# Fitting a nanobody to Enhancer of rudimentary homolog

How can one binder satisfy greasy side chains, charges of both signs and the exposed backbone of a strand? All lie close together at this site on Enhancer of rudimentary homolog from Parachela. Every structure and every effect on binding described here is computed rather than measured.

Target sequence: MAHTILLLQTTANPASRTYCDYETEDECLEGICRIFELNLRKSMPGEGSITYDIRDLYDFIDRLEDISIMVSQEPKGSPLYLPRGKQFIKEAIYELLLRVRNKQ

Starting nanobody: QVQLVESGGGLVQAGGSLRLSCAASGRTFSDYSIGWFRQAPGKEREIVGAIRWDGDIIYYADSVRGRVTISRDYAQNTVYLQMNSLKPEDTAVYYCAAGRRDSPSFIPFQERYNYWGQGTQVTVSS

The predicted pose of the binder on its target:
């Protein structure tokens, strides 16, 4: 378990700064994907299904003014958080897409 | 609970086409996003594509981009995977899987798919 804080600025306007916290890194990555999903329908208001691939998600992340996640390194005691930027986030989402579920 | 049965697999020559079907039984088919996954011999299972529970958003993996189409028939509780321009590297067991609509996001992470079919073999000869 790694408590994770999302720091996000969607446009150059400082008023677009926001943050969210999540119980785990995976939940944070899924939260970023949800923000992307909402942006997809919003950018294509109309008929028909929206089709996307991982490159559309990467482009969305790249277009953000700023995004980082702060990942907890120590769950107890003196908490330390490591900042992770766009490249880490993209690679982590890709790895999450590849993860084989273990059904024990 | 939902049960999934794949069909439509078989042997096909490179450049050919196949349409796979994923028939769902049980109530509330519209409550599930459906993903197509495949596993080639000696490889990890990978996403092919997925369609959200409402049919509004569809994802395709890079490895199949431009060659597959997913569609959904709510009246027949069926999702289709149309595969064209098949290549020998598409040879795999293809699985359909269902994930609940109350998932935090649609992005087709395998962890969000709780119900899996038995798989159907697709073999592409050169």
């Amino acid at each position: 378990m790694a408590h994770t804080i999302l720091l996000l600025q969607t446009t150059a306007n400082p008023a677009s700064r926001t943050y969210c916290d999540y119980e785990t890194e995976d939940e944070c990555l899924e939260g970023i994907c949800r923000i992307f999903e909402l942006n997809l329908r919003k950018s294509m208001p109309g008929e028909g299904s929206i089709t996307y691939d991982i490159r559309d998600l990467y482009d969305f992340i790249d277009r953000l003014e700023d995004i980082s996640i702060m990942v907890s390194q120590e769950p107890k005691g003196s908490p330390l958080y490591l900042p992770r930027g766009k490249q880490f986030i993209k690679e982590a989402i890709y790895e999450l897409l590849l993860r084989v579920r273990n059904k024990q | 609970q939902v049960q999934l049965v794949e069909s439509g697999g078989g042997l096909v020559q490179a450049g050919g086409s196949l349409r796979l079907s994923c028939a769902a039984s049980g109530r509330t088919f519209s409550d599930y996003s459906i993903g197509w996954f495949r596993q080639a011999p000696g490889k990890e299972r990978e996403i092919v594509g997925a369609i959200r529970w409402d049919g509004d958003i569809i994802y395709y993996a890079d490895s199949v981009r431009g060659r597959v189409t997913i569609s959904r028939d709510y009246a027949q509780n069926t999702v289709y995977l149309q595969m064209n321009s098949l290549k020998p590297e598409d040879t795999a067991v293809y699985y359909c899987a269902a994930g609940r609509r109350d998932s935090p996001s649609f992005i087709p992470f395998q962890e969000r798919y709780n119900y899996w079919g038995q798989g159907t073999q697709v073999t592409v000869s050169s």

Residues are numbered sequentially along each chain, not by an antibody scheme. At the start, the nanobody's CDR2 pairs with the target strand from I50 to Y52, while CDR3 lies against neighbouring helices. Each trial mutates the best design so far, called the reference, and is compared with it.

## CDR3 and the edge of the strand

Is binding gained or reduced with G99R and P104S? It is predicted to be gained, and this design becomes the reference. Binder position 99 makes no lasting target contact as either glycine or arginine. P104 grazes target E30 and R34, whereas serine grazes R34 and E37, and a hydrogen bond involving backbone appears between binder S103 and target R34. Removing the rigid proline may let the loop settle, though neither mutation is tested alone.

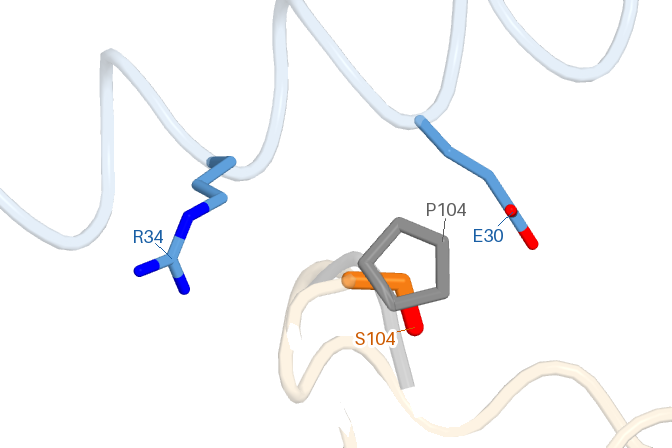
P104S beside target E30 and R34, with the old side chain gray, the new one orange and target residues blue. Dashes in these pictures mark polar contacts in a single prediction; a bond that most other predictions lack is treated as absent in the text.

Is there any binding benefit from D56S and S104F? None: the pair is a large predicted liability. S56 keeps the backbone hydrogen bond with target I50 but lacks the charge for aspartate's salt bridge to R41. F104 finds no stable partner, binder S103 loses its bond to target R34, and binder S105 leaves target C33 and R34. Both the missing charge and a displaced loop could contribute.

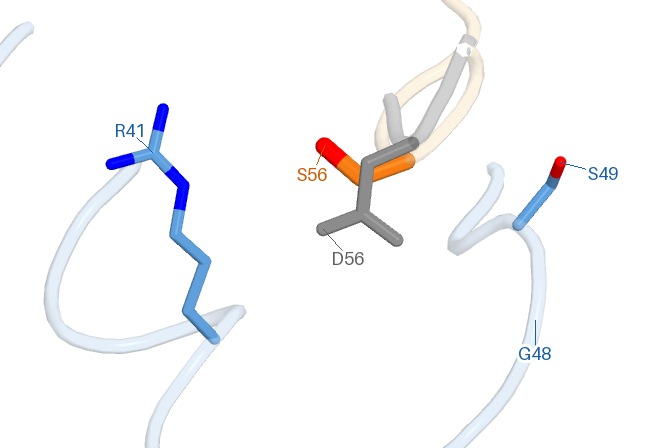
D56S with target R41, G48 and S49.

Is the interaction likely to be reinforced by I58T and S105I? No, it is predicted to be severely undermined. In the reference, binder I58 rests against target S49 and pairs its backbone with I50 and Y52, while the small binder S105 fits against target C33 and R34. The variant cannot be placed reliably on the target, so its contacts offer no explanation.

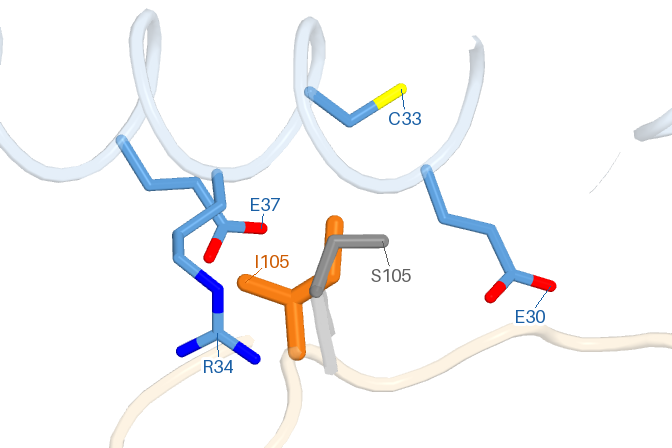
S105I with target E30, C33, R34 and E37.

Does binding rise or fall with S105T and I107F? It rises in the prediction, and both mutations enter the reference. Threonine keeps serine's contacts, reaches target E30 and hydrogen-bonds to E37. Phenylalanine retains isoleucine's contacts with target C33, Y52 and L97 and extends to I54, L57 and I93, suggesting a better-filled hydrophobic pocket. Binder Y59 also meets target I54, and binder E111 meets target R101. The credit belongs to the pair.

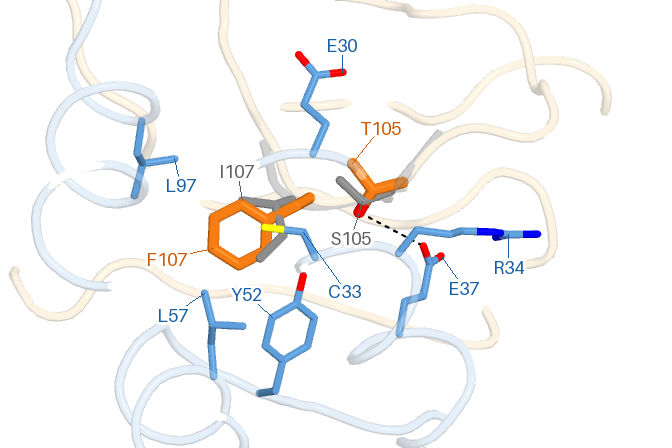
I107F and S105T among target E30, C33, R34, E37, Y52, L57 and L97.

Does this reference get any binding benefit from I58T and T105I? No, the predicted cost is large. Isoleucine lacks the hydroxyl that T105 offers target E37, and T58 puts a smaller, more polar group beside target S49. No dependable complex emerges. Combining T58 with I105 thus fares badly in both backgrounds, without revealing which is responsible.

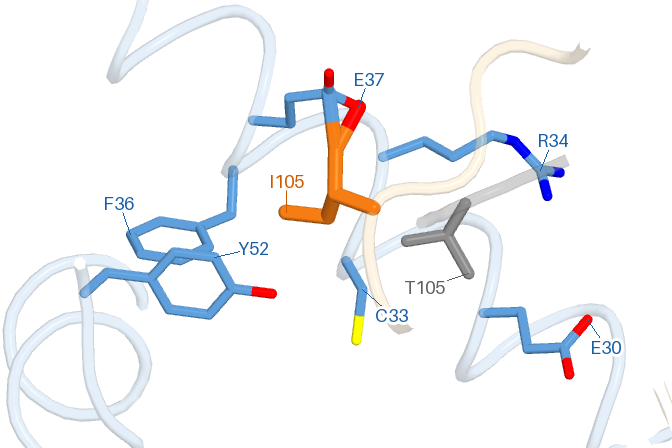
T105I near target E30, C33, R34 and E37.

## The hydrophobic pocket and the CDR2 turn

Are F107V and F109I likely to reinforce the interaction? No, they are predicted to weaken it. V107 still touches target C33, L57 and L97 but falls short of Y52, I54 and I93. I109 keeps target E30 and L96 while giving up C33, I93 and L97. Binder I47 also loses target L97. A new hydrogen bond from binder S104 to target E30 apparently cannot replace the surface the rings cover.

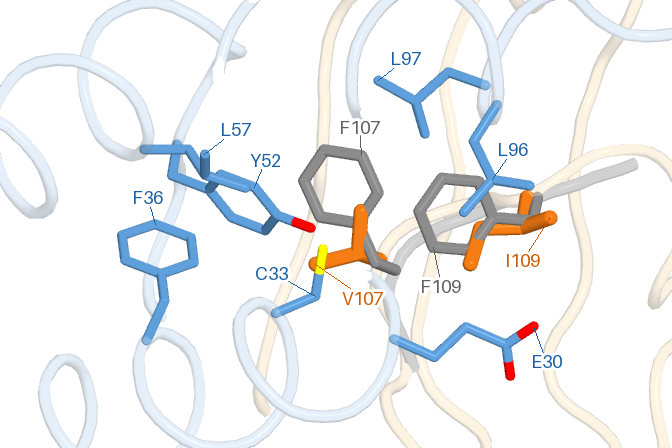
F107V and F109I with target E30, C33, Y52, L57, L96 and L97.

Is binding gained or reduced with I58F and F107Q? Predicted binding is sharply reduced. Glutamine brings a polar amide to the position facing target I54, L57, I93 and L97, and F58 adds bulk beside the paired strand. Burying an amide without partners is generally costly, but the variant's placement is too uncertain to confirm that explanation.

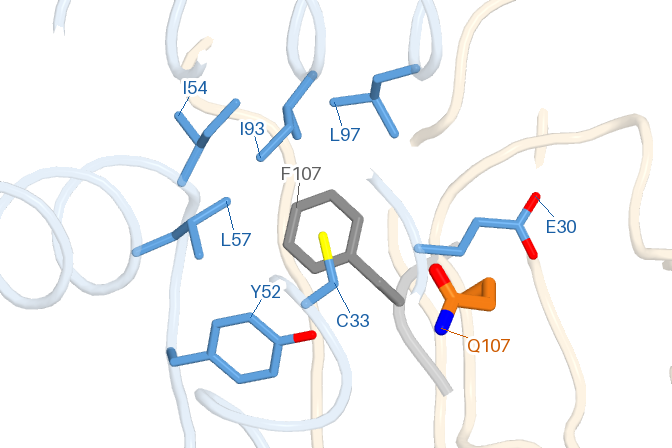
F107Q laid onto the reference pose, with target C33, Y52, I54, L57, I93 and L97.

Do D56P and F109I bring any binding benefit? None; they are a heavy liability in the model. P56 preserves the backbone bond with target I50 but forfeits the R41 salt bridge, and I109 again reaches only target E30 and L96. Binder I47, R52 and G55 lose their links to target L97, E37 and S49, respectively, so the damage may involve both loops.

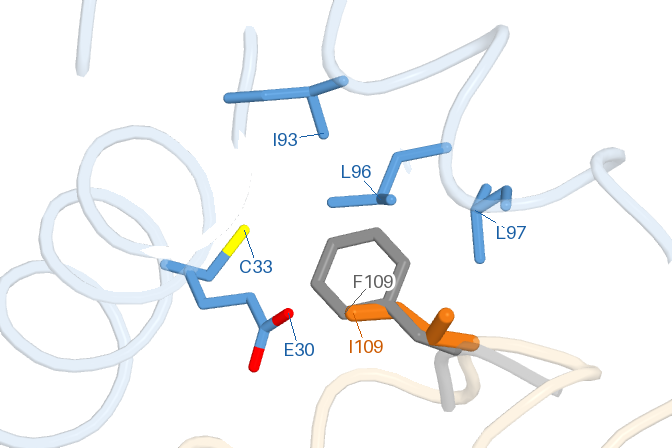
F109I with target E30, C33, I93, L96 and L97.

Should D56S and F107P reinforce the interaction? No, they are expected to undermine it greatly. The bridge to target R41 disappears, and proline merely brushes target C33, E37 and Y52, leaving the deeper pocket vacant. Binder I47, R52 and I57 also part from target L97, E37 and L40, respectively. Proline's short reach and constrained backbone may both matter.

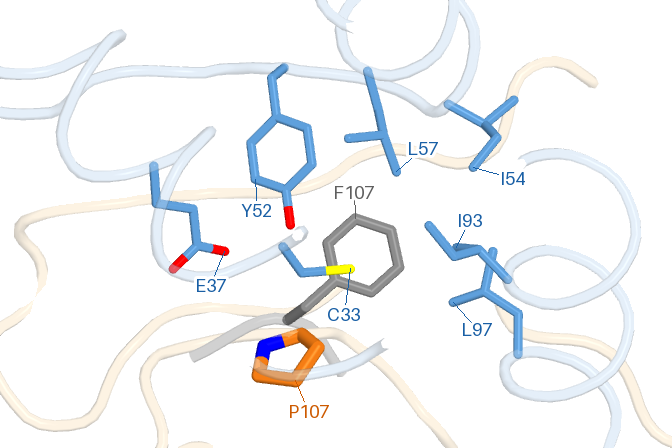
F107P with target C33, E37, Y52, I54, L57, I93 and L97.

Is binding strengthened or weakened by D56S and F107L? It is predicted to be much weaker. Leucine contacts target C33, Y52 and L97 and adds a backbone hydrogen bond to E37, but misses I54, L57 and I93. S56 again lacks the salt bridge, and binder I47, R52 and I57 suffer the same losses, although S104 gains a bond to target E30. Every trial replacing binder D56 does very poorly, which suggests its charge matters, though another mutation always accompanies the change.

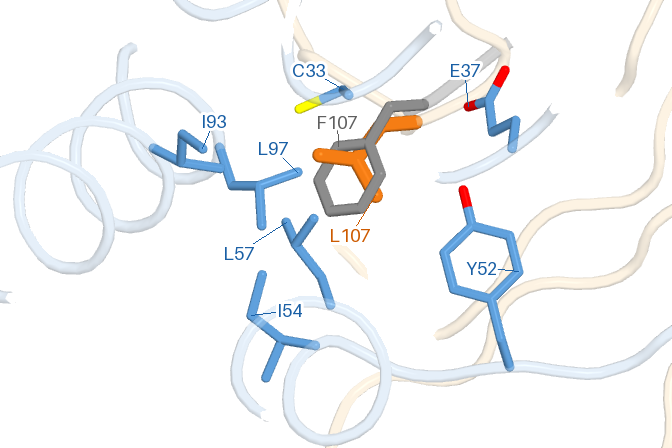
F107L with target C33, E37, Y52, I54, L57, I93 and L97.

## The face of the strand and the charged rim

Any binding benefit from Y59A and Q110H? No, the modelled penalty is severe. Alanine removes a ring that lies against target Y52, D53 and I54, whereas Q110 only skims target R99 and V100 in the reference. The lost ring is a plausible cause, but there is no trustworthy bound structure to check.

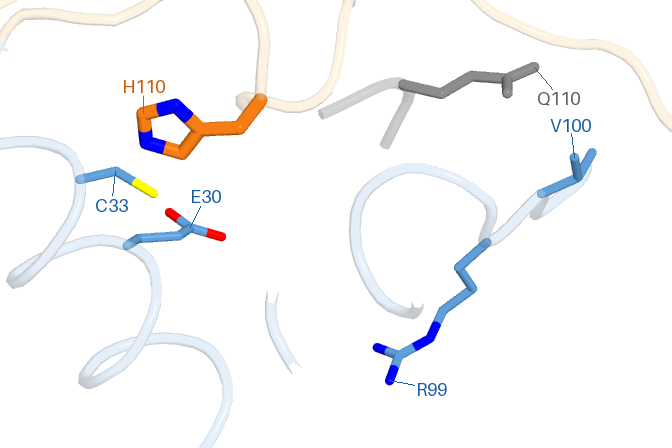
Q110H laid onto the reference pose, with target E30, C33, R99 and V100.

Is the interaction likely to be reinforced by R52Q and Y59K? No, it is predicted to suffer badly. Glutamine cannot reproduce binder R52's salt bridge with target E37, and lysine substitutes a flexible, charged chain for the ring against target Y52. Nearby target D53 might seem to welcome lysine, yet the variant finds no convincing position.

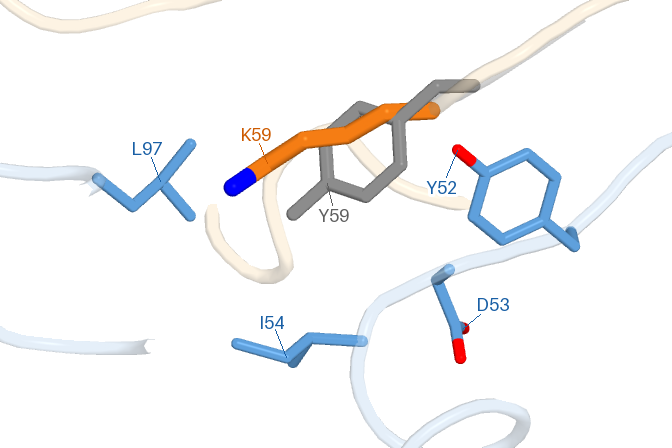
Y59K laid onto the reference pose, with target Y52, D53, I54 and L97.

Is binding gained or reduced with R52L and R112P? It is greatly reduced in the prediction. These arginines form salt bridges with target E37 and E30, respectively, and both replacements are uncharged. Proline may also distort CDR3. With the bound arrangement unresolved, these effects cannot be separated.

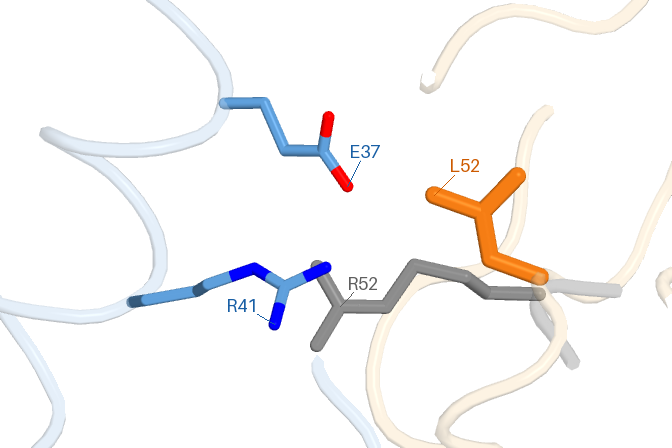
R52L beside target E37 and R41.

Is there any binding benefit from I57Y and Y59F? Yes, a predicted benefit, and both join the reference. Y57 gives up isoleucine's contact with target L40, keeps Y52, adds E37 and I50, and hydrogen-bonds to the E37 backbone. F59 stays against target Y52 and D53 but loses I54. Binder F107 gains a backbone bond to target E37, while binder R52 loses its bridge to that residue, so the bridge appears dispensable here. Y57's combination of ring and hydroxyl may explain the gain, though it is not tested alone.

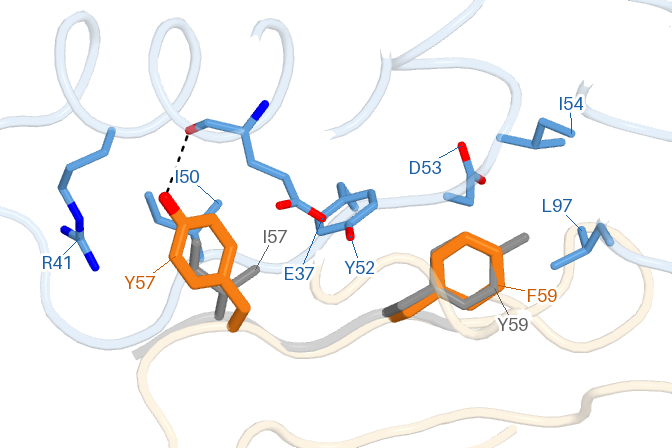
I57Y and Y59F with target E37, I50, Y52, D53 and I54.

Are F59L and E111N likely to reinforce the interaction? No, predicted binding declines. Leucine holds target Y52 but loses D53. Neutral N111 keeps the backbone hydrogen bond to target R101 but loses the R99 salt bridge and the packing against both arginines. Binder I47, D62 and R65 also lose packing against target L97, R55 and Y52, respectively. Shorter reach and lost charge could each play a part.

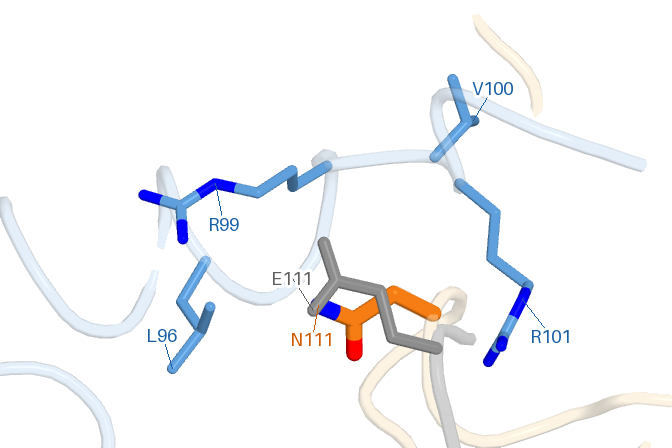
E111N with target L96, R99, V100 and R101.

Does binding rise or fall with F59W and F106Y? It is predicted to fall steeply. Both phenylalanines touch target Y52 in the reference, and F106 also makes a backbone hydrogen bond to target E37. A larger ring and an added hydroxyl might crowd this junction, but the modelled complex is too uncertain to tell.

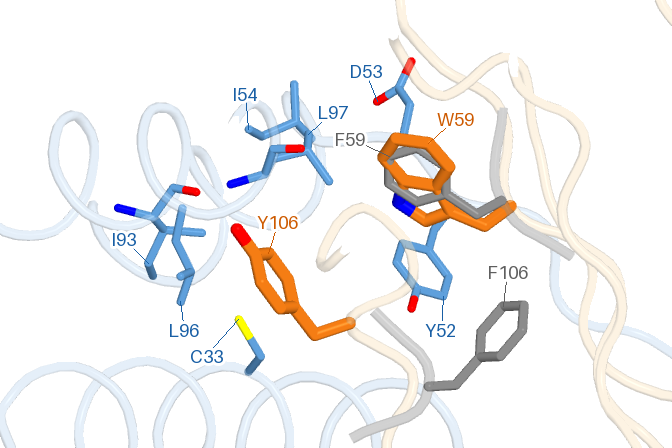
F106Y and F59W laid onto the reference pose, with target C33, Y52, D53, I54 and L97.

## The whole interface

The best design carries G99R, P104S, S105T, I107F, I57Y and Y59F, and its predicted binding is far better than that of the start.

Final nanobody: QVQLVESGGGLVQAGGSLRLSCAASGRTFSDYSIGWFRQAPGKEREIVGAIRWDGDYIFYADSVRGRVTISRDYAQNTVYLQMNSLKPEDTAVYYCAARRRDSSTFFPFQERYNYWGQGTQVTVSS

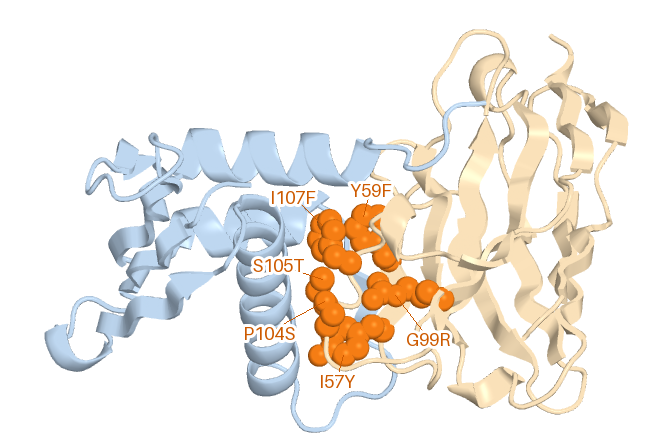
The final complex, with the target pale blue, the binder pale orange and side chains that differ from the start as orange spheres.

What does this target want from a binder? Because mutations come in pairs, preferences at single positions are inferences. The predictions favor phenylalanines at binder 107 and 109, covering the hydrophobic surface around target C33, I93 and L97, and a small hydroxyl-bearing residue at 105, such as threonine, near target E37. Along the target strand they favor backbone pairing through binder 56, 58 and 60, with tyrosine at 57, isoleucine at 58, phenylalanine or tyrosine at 59 and phenylalanine at nearby 106.

At the rim they favor complementary charges: binder D56 for target R41, binder E111 for target R99 and binder R112 for target E30. They disfavor designs that remove those charges, shrink the rings at 59, 107 or 109, enlarge those at 59 and 106 together, or combine threonine at 58 with isoleucine at 105.